Side-chain substitutions in a minibinder against a cupin from Hyphomicrobiales

The site on this cupin from Hyphomicrobiales poses a mixed chemical problem. It consists mostly of loops, where aromatic and aliphatic side chains lie among charges of both signs. A binder must cover the nonpolar surface while leaving nearby polar groups with partners or access to water. All structures and outcomes described here are computed, and none is an experimental measurement.

Target sequence: METYILSDDGSVPNHPRYPLVIYHDAFVGKNEAPGPAEVVRTFGSNDWHGAWVNGIFAYHHYHATSHEVLANVGPAVSVQFGGASGPVLTFKTGMAVAIPAGCGHCRLSQPAGLQIVGAYPKGQENWDLKRADNPADYACAKAEIAQVARPKCDPIAGPEGPLLEHWV

Starting binder, 77 residues: SIRERVEKVIERGYKRVLKLETQSEWEDFYYDFFKAVEAAQGGKDRKQVIKDFKKAIKPLAKLPNRRTGGAVASEIH

Backbone model:
Amino acid sequence: METYILSDDGSVPNHPRYPLVIYHDAFVGKNEAPGPAEVVRTFGSNDWHGAWVNGIFAYHHYHATSHEVLANVGPAVSVQFGGASGPVLTFKTGMAVAIPAGCGHCRLSQPAGLQIVGAYPKGQENWDLKRADNPADYACAKAEIAQVARPKCDPIAGPEGPLLEHWV
Amino acid sequence: SIRERVEKVIERGYKRVLKLETQSEWEDFYYDFFKAVEAAQGGKDRKQVIKDFKKAIKPLAKLPNRRTGGAVASEIH
């Protein structure tokens, strides 16, 4: 597990308390590649719902009203987090990331057959969409981020999982 | 009325989706449509606005251009 503390950069608010959390081996080990159904089941069993299977927007965006977990069940993809000066990571097959409300992200590469599973804590399934390049989005985001409830469960490891030690 | 404004936004969205040719255009449309629904709802409960947007976007994502948006993304390889 790896964490990144990401500060408000004036265009992307990020989260004032919660780091970005990277699970390098969330779905690696027993299977060649995880299927999307297995990932959706794991997230759902840990009370992360509203699951979808698609890609990641290429524009730098964030959700001010929801925390988000992503898992990659397709080819590796390059993703930037936390704004235009934030870390660029290779999001490999079987990796997962827990993205706190306000944390920016965008897809930097475009592999064929990209499949990302996303899900949200119970009650946060109706996420908003904000862009780093819209100042009106930024102007209201911090108040919204402050209202987003801390999840009860780590999306991978459940109620005793390491996310809850970092999101405090 | 708010309902009439939202219905007009949805109608314009249907027409726009049929003209989209690339994944990038779909991604920009998704954001623009979210902002348009948000504006049409004006001052309403933001949770309800977001819920209404998700309900409205579902059928648009199934139209031929959005479904072939995956095919267009494949062509971009």

The starting binder lays its second helix across target Phe57, Tyr59 and the stretch from Trp127 to Arg131, with its third helix alongside. Each mutant is compared with the parent, the best design so far. Substituted residues always belong to the binder.

Mutant 1. Gln41 to Phe, in the second helix, is predicted to be harmful. Neither side chain holds a contact with the target, so the ring adds nonpolar surface with no partner across the interface. Binder Ile50 also loses its packing on target Asn126 and Trp127, suggesting an indirect effect. The starting design remains the parent.

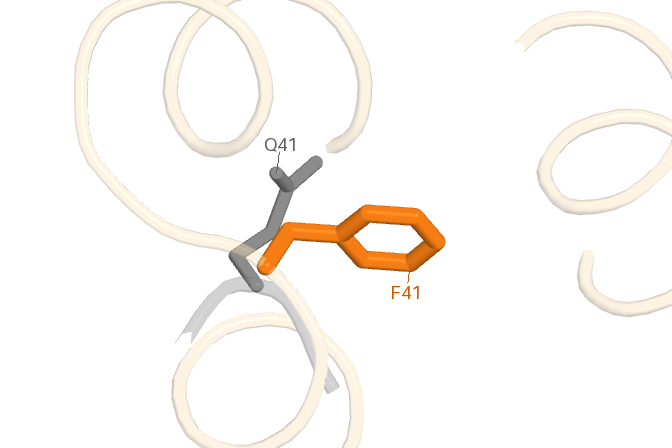
Gln41 to Phe, with the old side chain gray and the new one orange; target residues, blue in these close-ups, are too distant to be drawn. In every panel, a dashed line is a polar contact in that particular model; the text goes by what most predictions agree on, which may be fewer bonds.

Mutant 2. With Glu27 to Pro, predicted affinity falls sharply, and the parent is kept. This second-helix glutamate packs on target Phe57 and Tyr59, hydrogen-bonds to the Ala58 backbone and forms a salt bridge with Arg107. Proline retains the packing and a backbone hydrogen bond to Tyr59, but the carboxylate's interactions disappear and the pose shifts. Proline may also strain the helix.

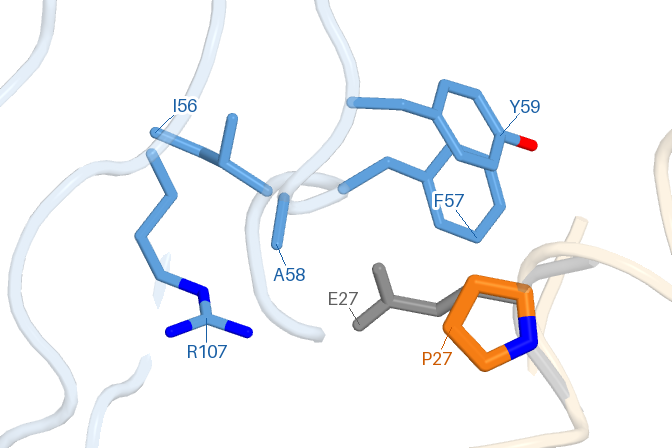
Glu27 to Pro beside target Phe57, Ala58, Tyr59 and Arg107.

Mutant 3. Asp45 to Asn, in a loop, and Ile50 to Met, in the third helix, together rank better and give the new parent. Position 45 has no lasting target contact in either form, and methionine gives up the isoleucine's packing on target Asn126, Trp127 and Asp128. The gains lie elsewhere: binder Tyr31 packs on target Tyr59, while binder Lys35 and Arg46 hydrogen-bond to the target's Leu129 backbone and Asn126, respectively. The helices may settle more favorably, but neither substitution can be credited alone.

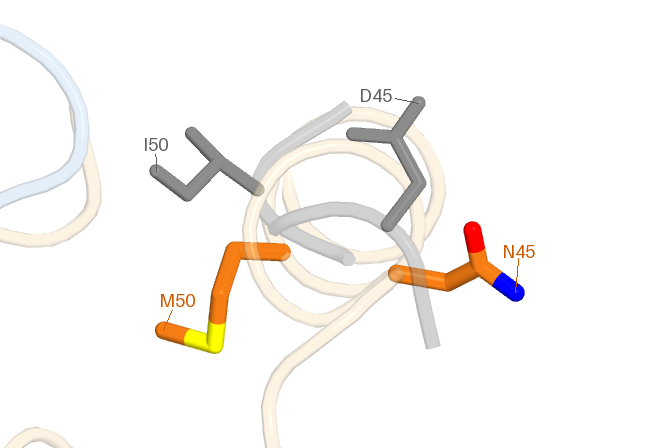
Asp45 to Asn and Ile50 to Met, with the old binder overlaid on the new pose and no target residue near enough to draw.

Mutant 4. Ile76 to Phe, in the C-terminal tail, is predicted to be advantageous and is carried forward. Isoleucine only grazes target Asn54, whereas phenylalanine packs on target Phe57, plausibly a good match between aromatic rings. Binder Arg46 trades a hydrogen bond to target Asn126 for packing on Asp128, and binder Lys47 and Met50 now rest on Asn126.

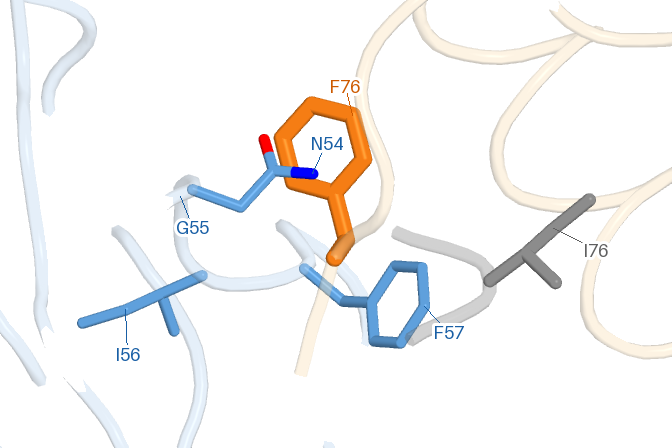
Ile76 to Phe near target Asn54 and Phe57, with the old binder overlaid on the new pose.

Mutant 5. Glu75 to Thr with His77 to Met reduces predicted binding, and the parent stands. Tail position 75 keeps its backbone hydrogen bond to target Asn54. Histidine packs on target Trp52, Tyr120 and Trp127 and hydrogen-bonds to Glu68, Tyr120 and neighboring residues, while methionine merely brushes Asn54. Binder Arg46 and Met50 also lose packing. The loss of the histidine's network is a plausible cause, although the pair is not separated.

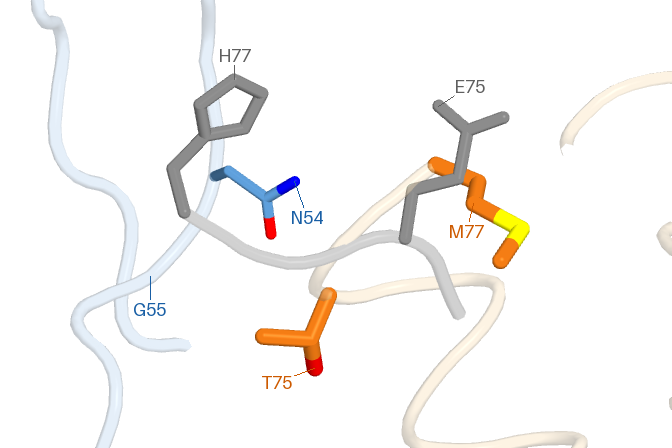
Glu75 to Thr and His77 to Met near target Asn54 and Gly55, with the old binder overlaid on the new pose.

Mutant 6. Gln41 to Phe, now made in the current parent, ranks worse and is discarded. The position again has no stable target contact. The pose shifts, giving binder Ala71 and Ser74 hydrogen bonds to target Asn54 and Val53 but weakening the contacts of binder Arg46 and Lys47 with target Asn126 and Asp128. In both backgrounds, the ring appears to disturb the third helix indirectly.

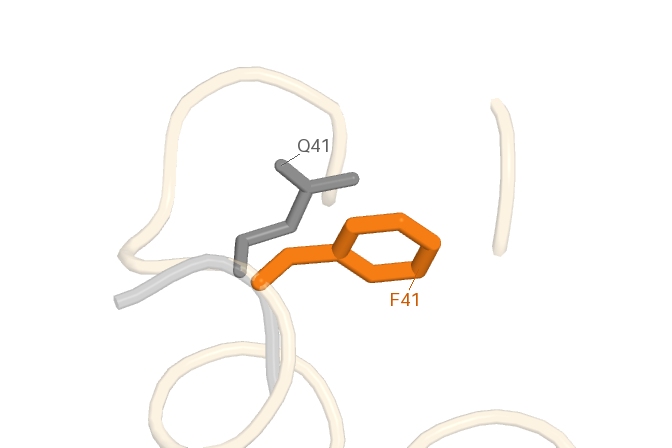
Gln41 to Phe, with no target residue close enough to show.

Mutant 7. Arg46 to Gln with His77 to Phe is predicted to be damaging, so neither is kept. From the third helix, arginine hydrogen-bonds to the backbone of target Asn126 and Trp127 and packs on Asp128; the shorter, neutral glutamine hardly reaches this loop. Phenylalanine lacks histidine's ring nitrogens and makes only glancing contact with target Asn54. Either loss could be responsible, and new packing of binder Lys44 on target Thr65 does not compensate.

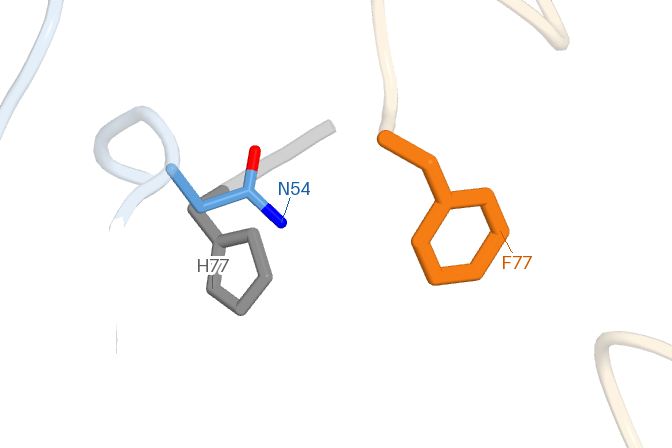
His77 to Phe near target Asn54, with the old binder overlaid on the new pose.

Mutant 8. Pro64 to Phe, in the third helix, improves predicted binding and becomes the parent. Neither residue engages the target. Binder Tyr31 leaves target Tyr59, and binder His77 loses hydrogen bonds to target Gly55 and Glu68, so the contacts do not explain the gain. Removing proline may benefit the binder's own fold.

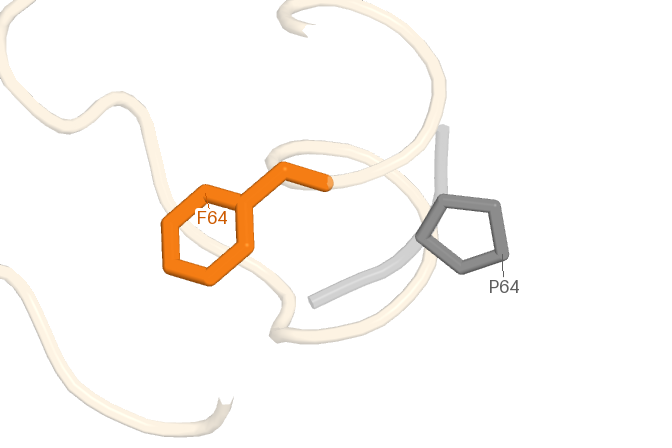
Pro64 to Phe, with the old binder overlaid on the new pose and no target residue within drawing range.

Mutant 9. Glu75 to Arg is predicted to be tolerated, without displacing the parent. Glutamate packs on target Trp52 in this background, whereas arginine packs on Asn54, and binder Tyr31 regains target Tyr59. Indifference to charge reversal suggests that this tail position has no important electrostatic role.

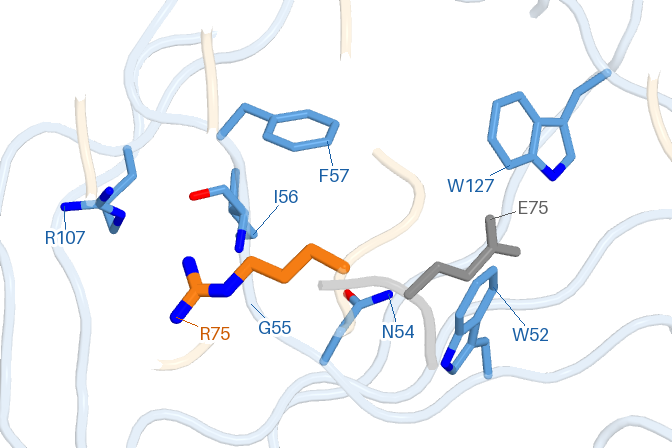
Glu75 to Arg near target Trp52, Asn54, Phe57 and Arg107.

Mutant 10. Lys47 to Asp with Glu75 to Met ranks far worse and is dropped. On the third helix, aspartate keeps the lysine's packing on target Asn126 and adds a hydrogen bond to it. Methionine, however, leaves target Trp52, and binder Arg46 and Met50 lose packing on the target's Asn126 to Asp128 stretch. A new negative charge near target Glu125 and Asp128 may be unfavorable, but its effect is not isolated.

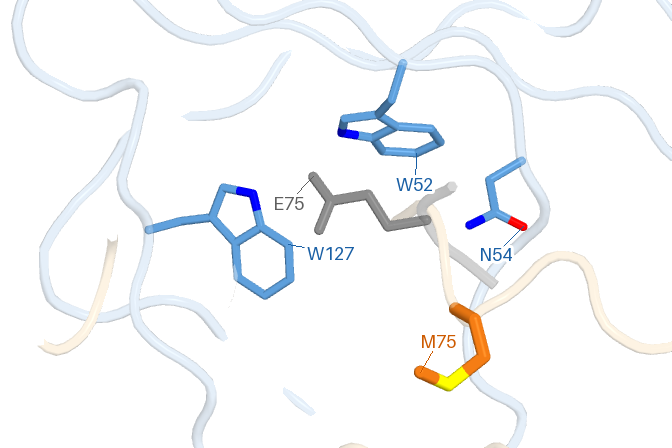
Glu75 to Met near target Trp52, Asn54 and Trp127.

Mutant 11. Glu75 to Tyr with Phe76 to Gln leaves predicted binding essentially unchanged, and the parent stays. Position 75 exchanges packing on target Trp52 for a backbone hydrogen bond to Asn54. Phe76 only skims Asn54 in this parent, while glutamine packs on target Trp52 and Trp127. The tail seems able to swap one set of contacts for another.

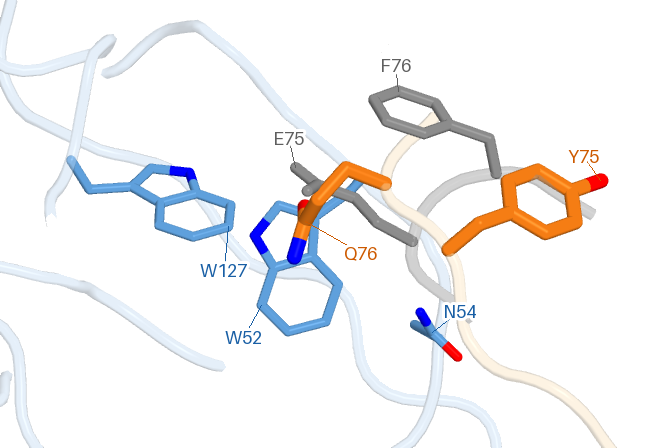
Glu75 to Tyr and Phe76 to Gln beside target Trp52, Asn54 and Trp127.

Mutant 12. His77 to Thr is predicted to be harmless but brings no gain and is not adopted. The histidine now makes only marginal contact with target Val53, whereas threonine packs on target Ala51 and hydrogen-bonds to its backbone. With its earlier network absent, histidine probably has little to lose here.

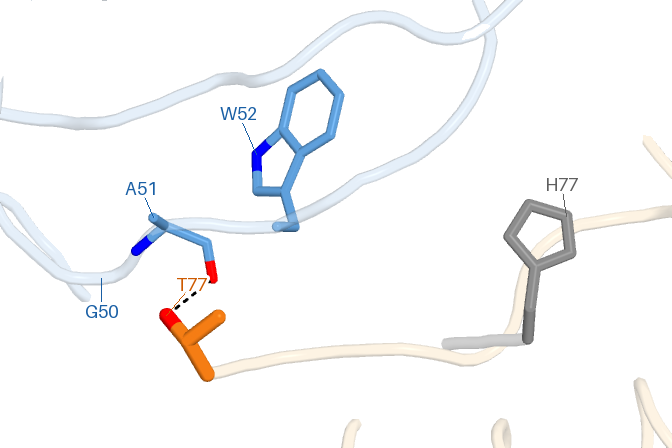
His77 to Thr beside target Gly50, Ala51 and Trp52, with the old binder overlaid on the new pose.

Mutant 13. Glu27 to Trp causes a large fall in predicted affinity, leaving the parent in place. The indole packs on target Phe57 but loses the contacts with Ala58, Tyr59 and Arg107. Binder Tyr30 and Lys35 also lose contacts with target Trp127 and Leu129, respectively. Both proline and tryptophan remove the carboxylate, which suggests that its polar pairing matters more than bulk.

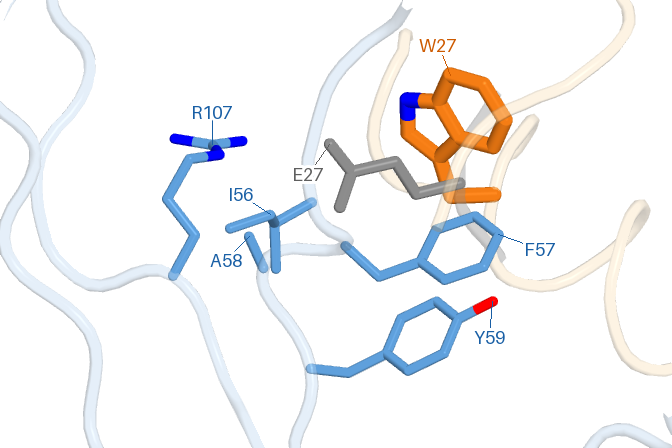
Glu27 to Trp beside target Phe57, Ala58, Tyr59 and Arg107.

Mutant 14. Glu38 to Arg, in the second helix, is predicted to be harmful and is not retained. Glutamate lies at the edge of target Asp128, whereas arginine brings positive charge close to target Lys130. Binder Lys35 loses its salt bridge to target Asp137 and its hydrogen bond to the Leu129 backbone. Repulsion is a likely cause, and renewed hydrogen bonds from binder His77 do not offset it.

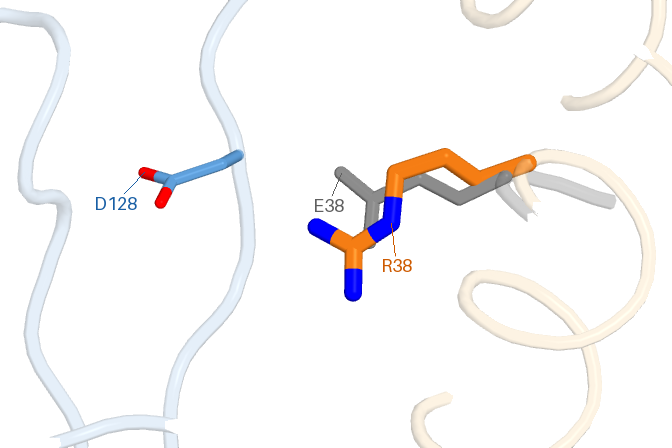
Glu38 to Arg near target Asp128.

Mutant 15. Tyr30 to Phe ranks about level with the parent, which is kept. From the second helix, either ring packs on target Phe57, Trp127 and Leu129. The hydroxyl forms no hydrogen bond to the target and appears dispensable on this nonpolar patch.

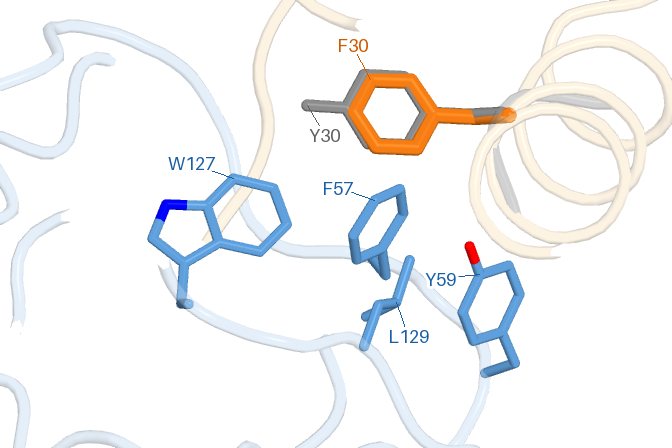
Tyr30 to Phe among target Phe57, Tyr59, Trp127 and Leu129.

Mutant 16. Tyr31 to Trp is predicted to be strongly damaging, and the parent holds. This second-helix tyrosine packs on target Leu129, Lys130 and Arg131 and hydrogen-bonds to Asn134 and Asp137. Tryptophan packs on Tyr59, Leu129, Arg131 and Asn134 but forms neither hydrogen bond, and binder Tyr30 slips off target Trp127. The position probably needs both the size and the hydroxyl of tyrosine.

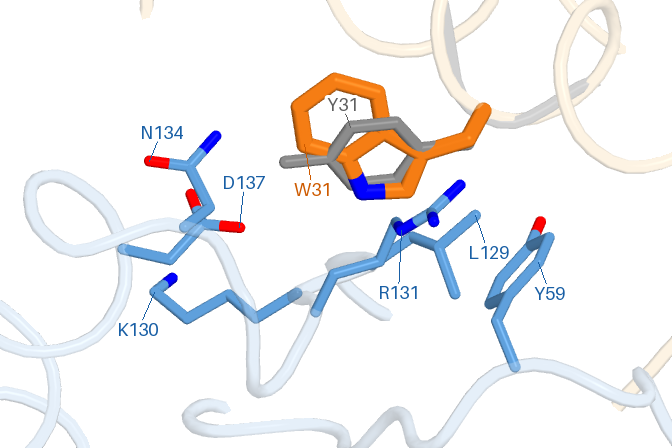
Tyr31 to Trp among target Leu129, Lys130, Arg131, Asn134 and Asp137.

Mutant 17. With Tyr30 to Val, predicted binding is about the same, and the parent is retained. Valine keeps target Phe57 but no longer reaches Trp127 or Leu129. New packing of binder Lys54 on target Trp52, and of binder His77 on target Asn54 and Gly118, may compensate. A ring is apparently not required at position 30.

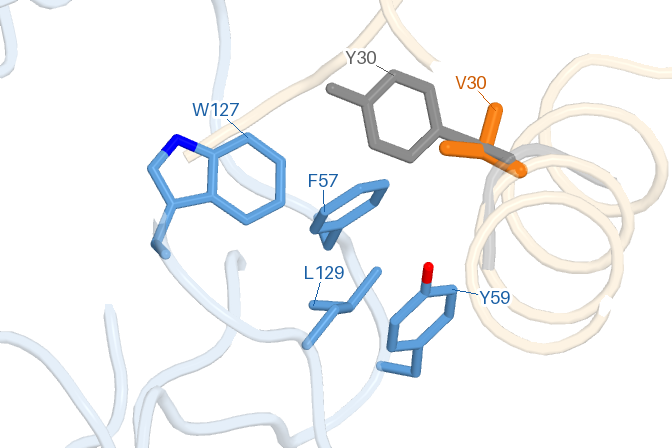
Tyr30 to Val near target Phe57, Tyr59, Trp127 and Leu129.

The best design overall is mutant 8, carrying Asp45 to Asn, Ile50 to Met, Pro64 to Phe and Ile76 to Phe. It ranks far better than the start, and its interface is predicted with confidence.

Final binder: SIRERVEKVIERGYKRVLKLETQSEWEDFYYDFFKAVEAAQGGKNRKQVMKDFKKAIKPLAKLFNRRTGGAVASEFH

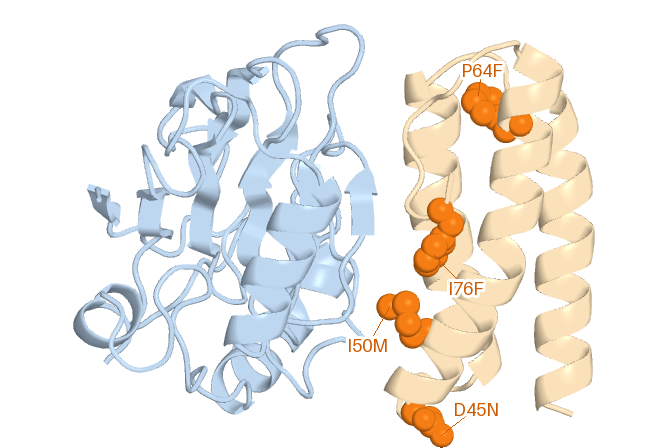
The final complex, with the target pale blue, the binder pale orange and side chains that differ from the start as orange spheres.

The predictions favor a second helix with well-matched polar anchors: a carboxylate at binder position 27 for target Arg107 and the Ala58 backbone, and tyrosine at 31 for target Asn134 and Asp137. Binder Asp28 and Lys35 add salt bridges to target Arg131 and Asp137, and binder Phe34 covers target Trp127 to Leu129, although these positions are not varied. Position 30 accepts Tyr, Phe or Val against target Phe57.

On the third helix, the favored arrangement places Arg46, Lys47 and Met50 along target Asn126 to Asp128, with evidence only from paired substitutions. Phenylalanine is favored over proline at 64 despite making no target contact. It is also favored over isoleucine at 76, though the tail's contacts vary and it tolerates several replacements. The predictions argue against proline or tryptophan at 27, tryptophan at 31, positive charge at 38, phenylalanine at 41, and Asp47 combined with Met75.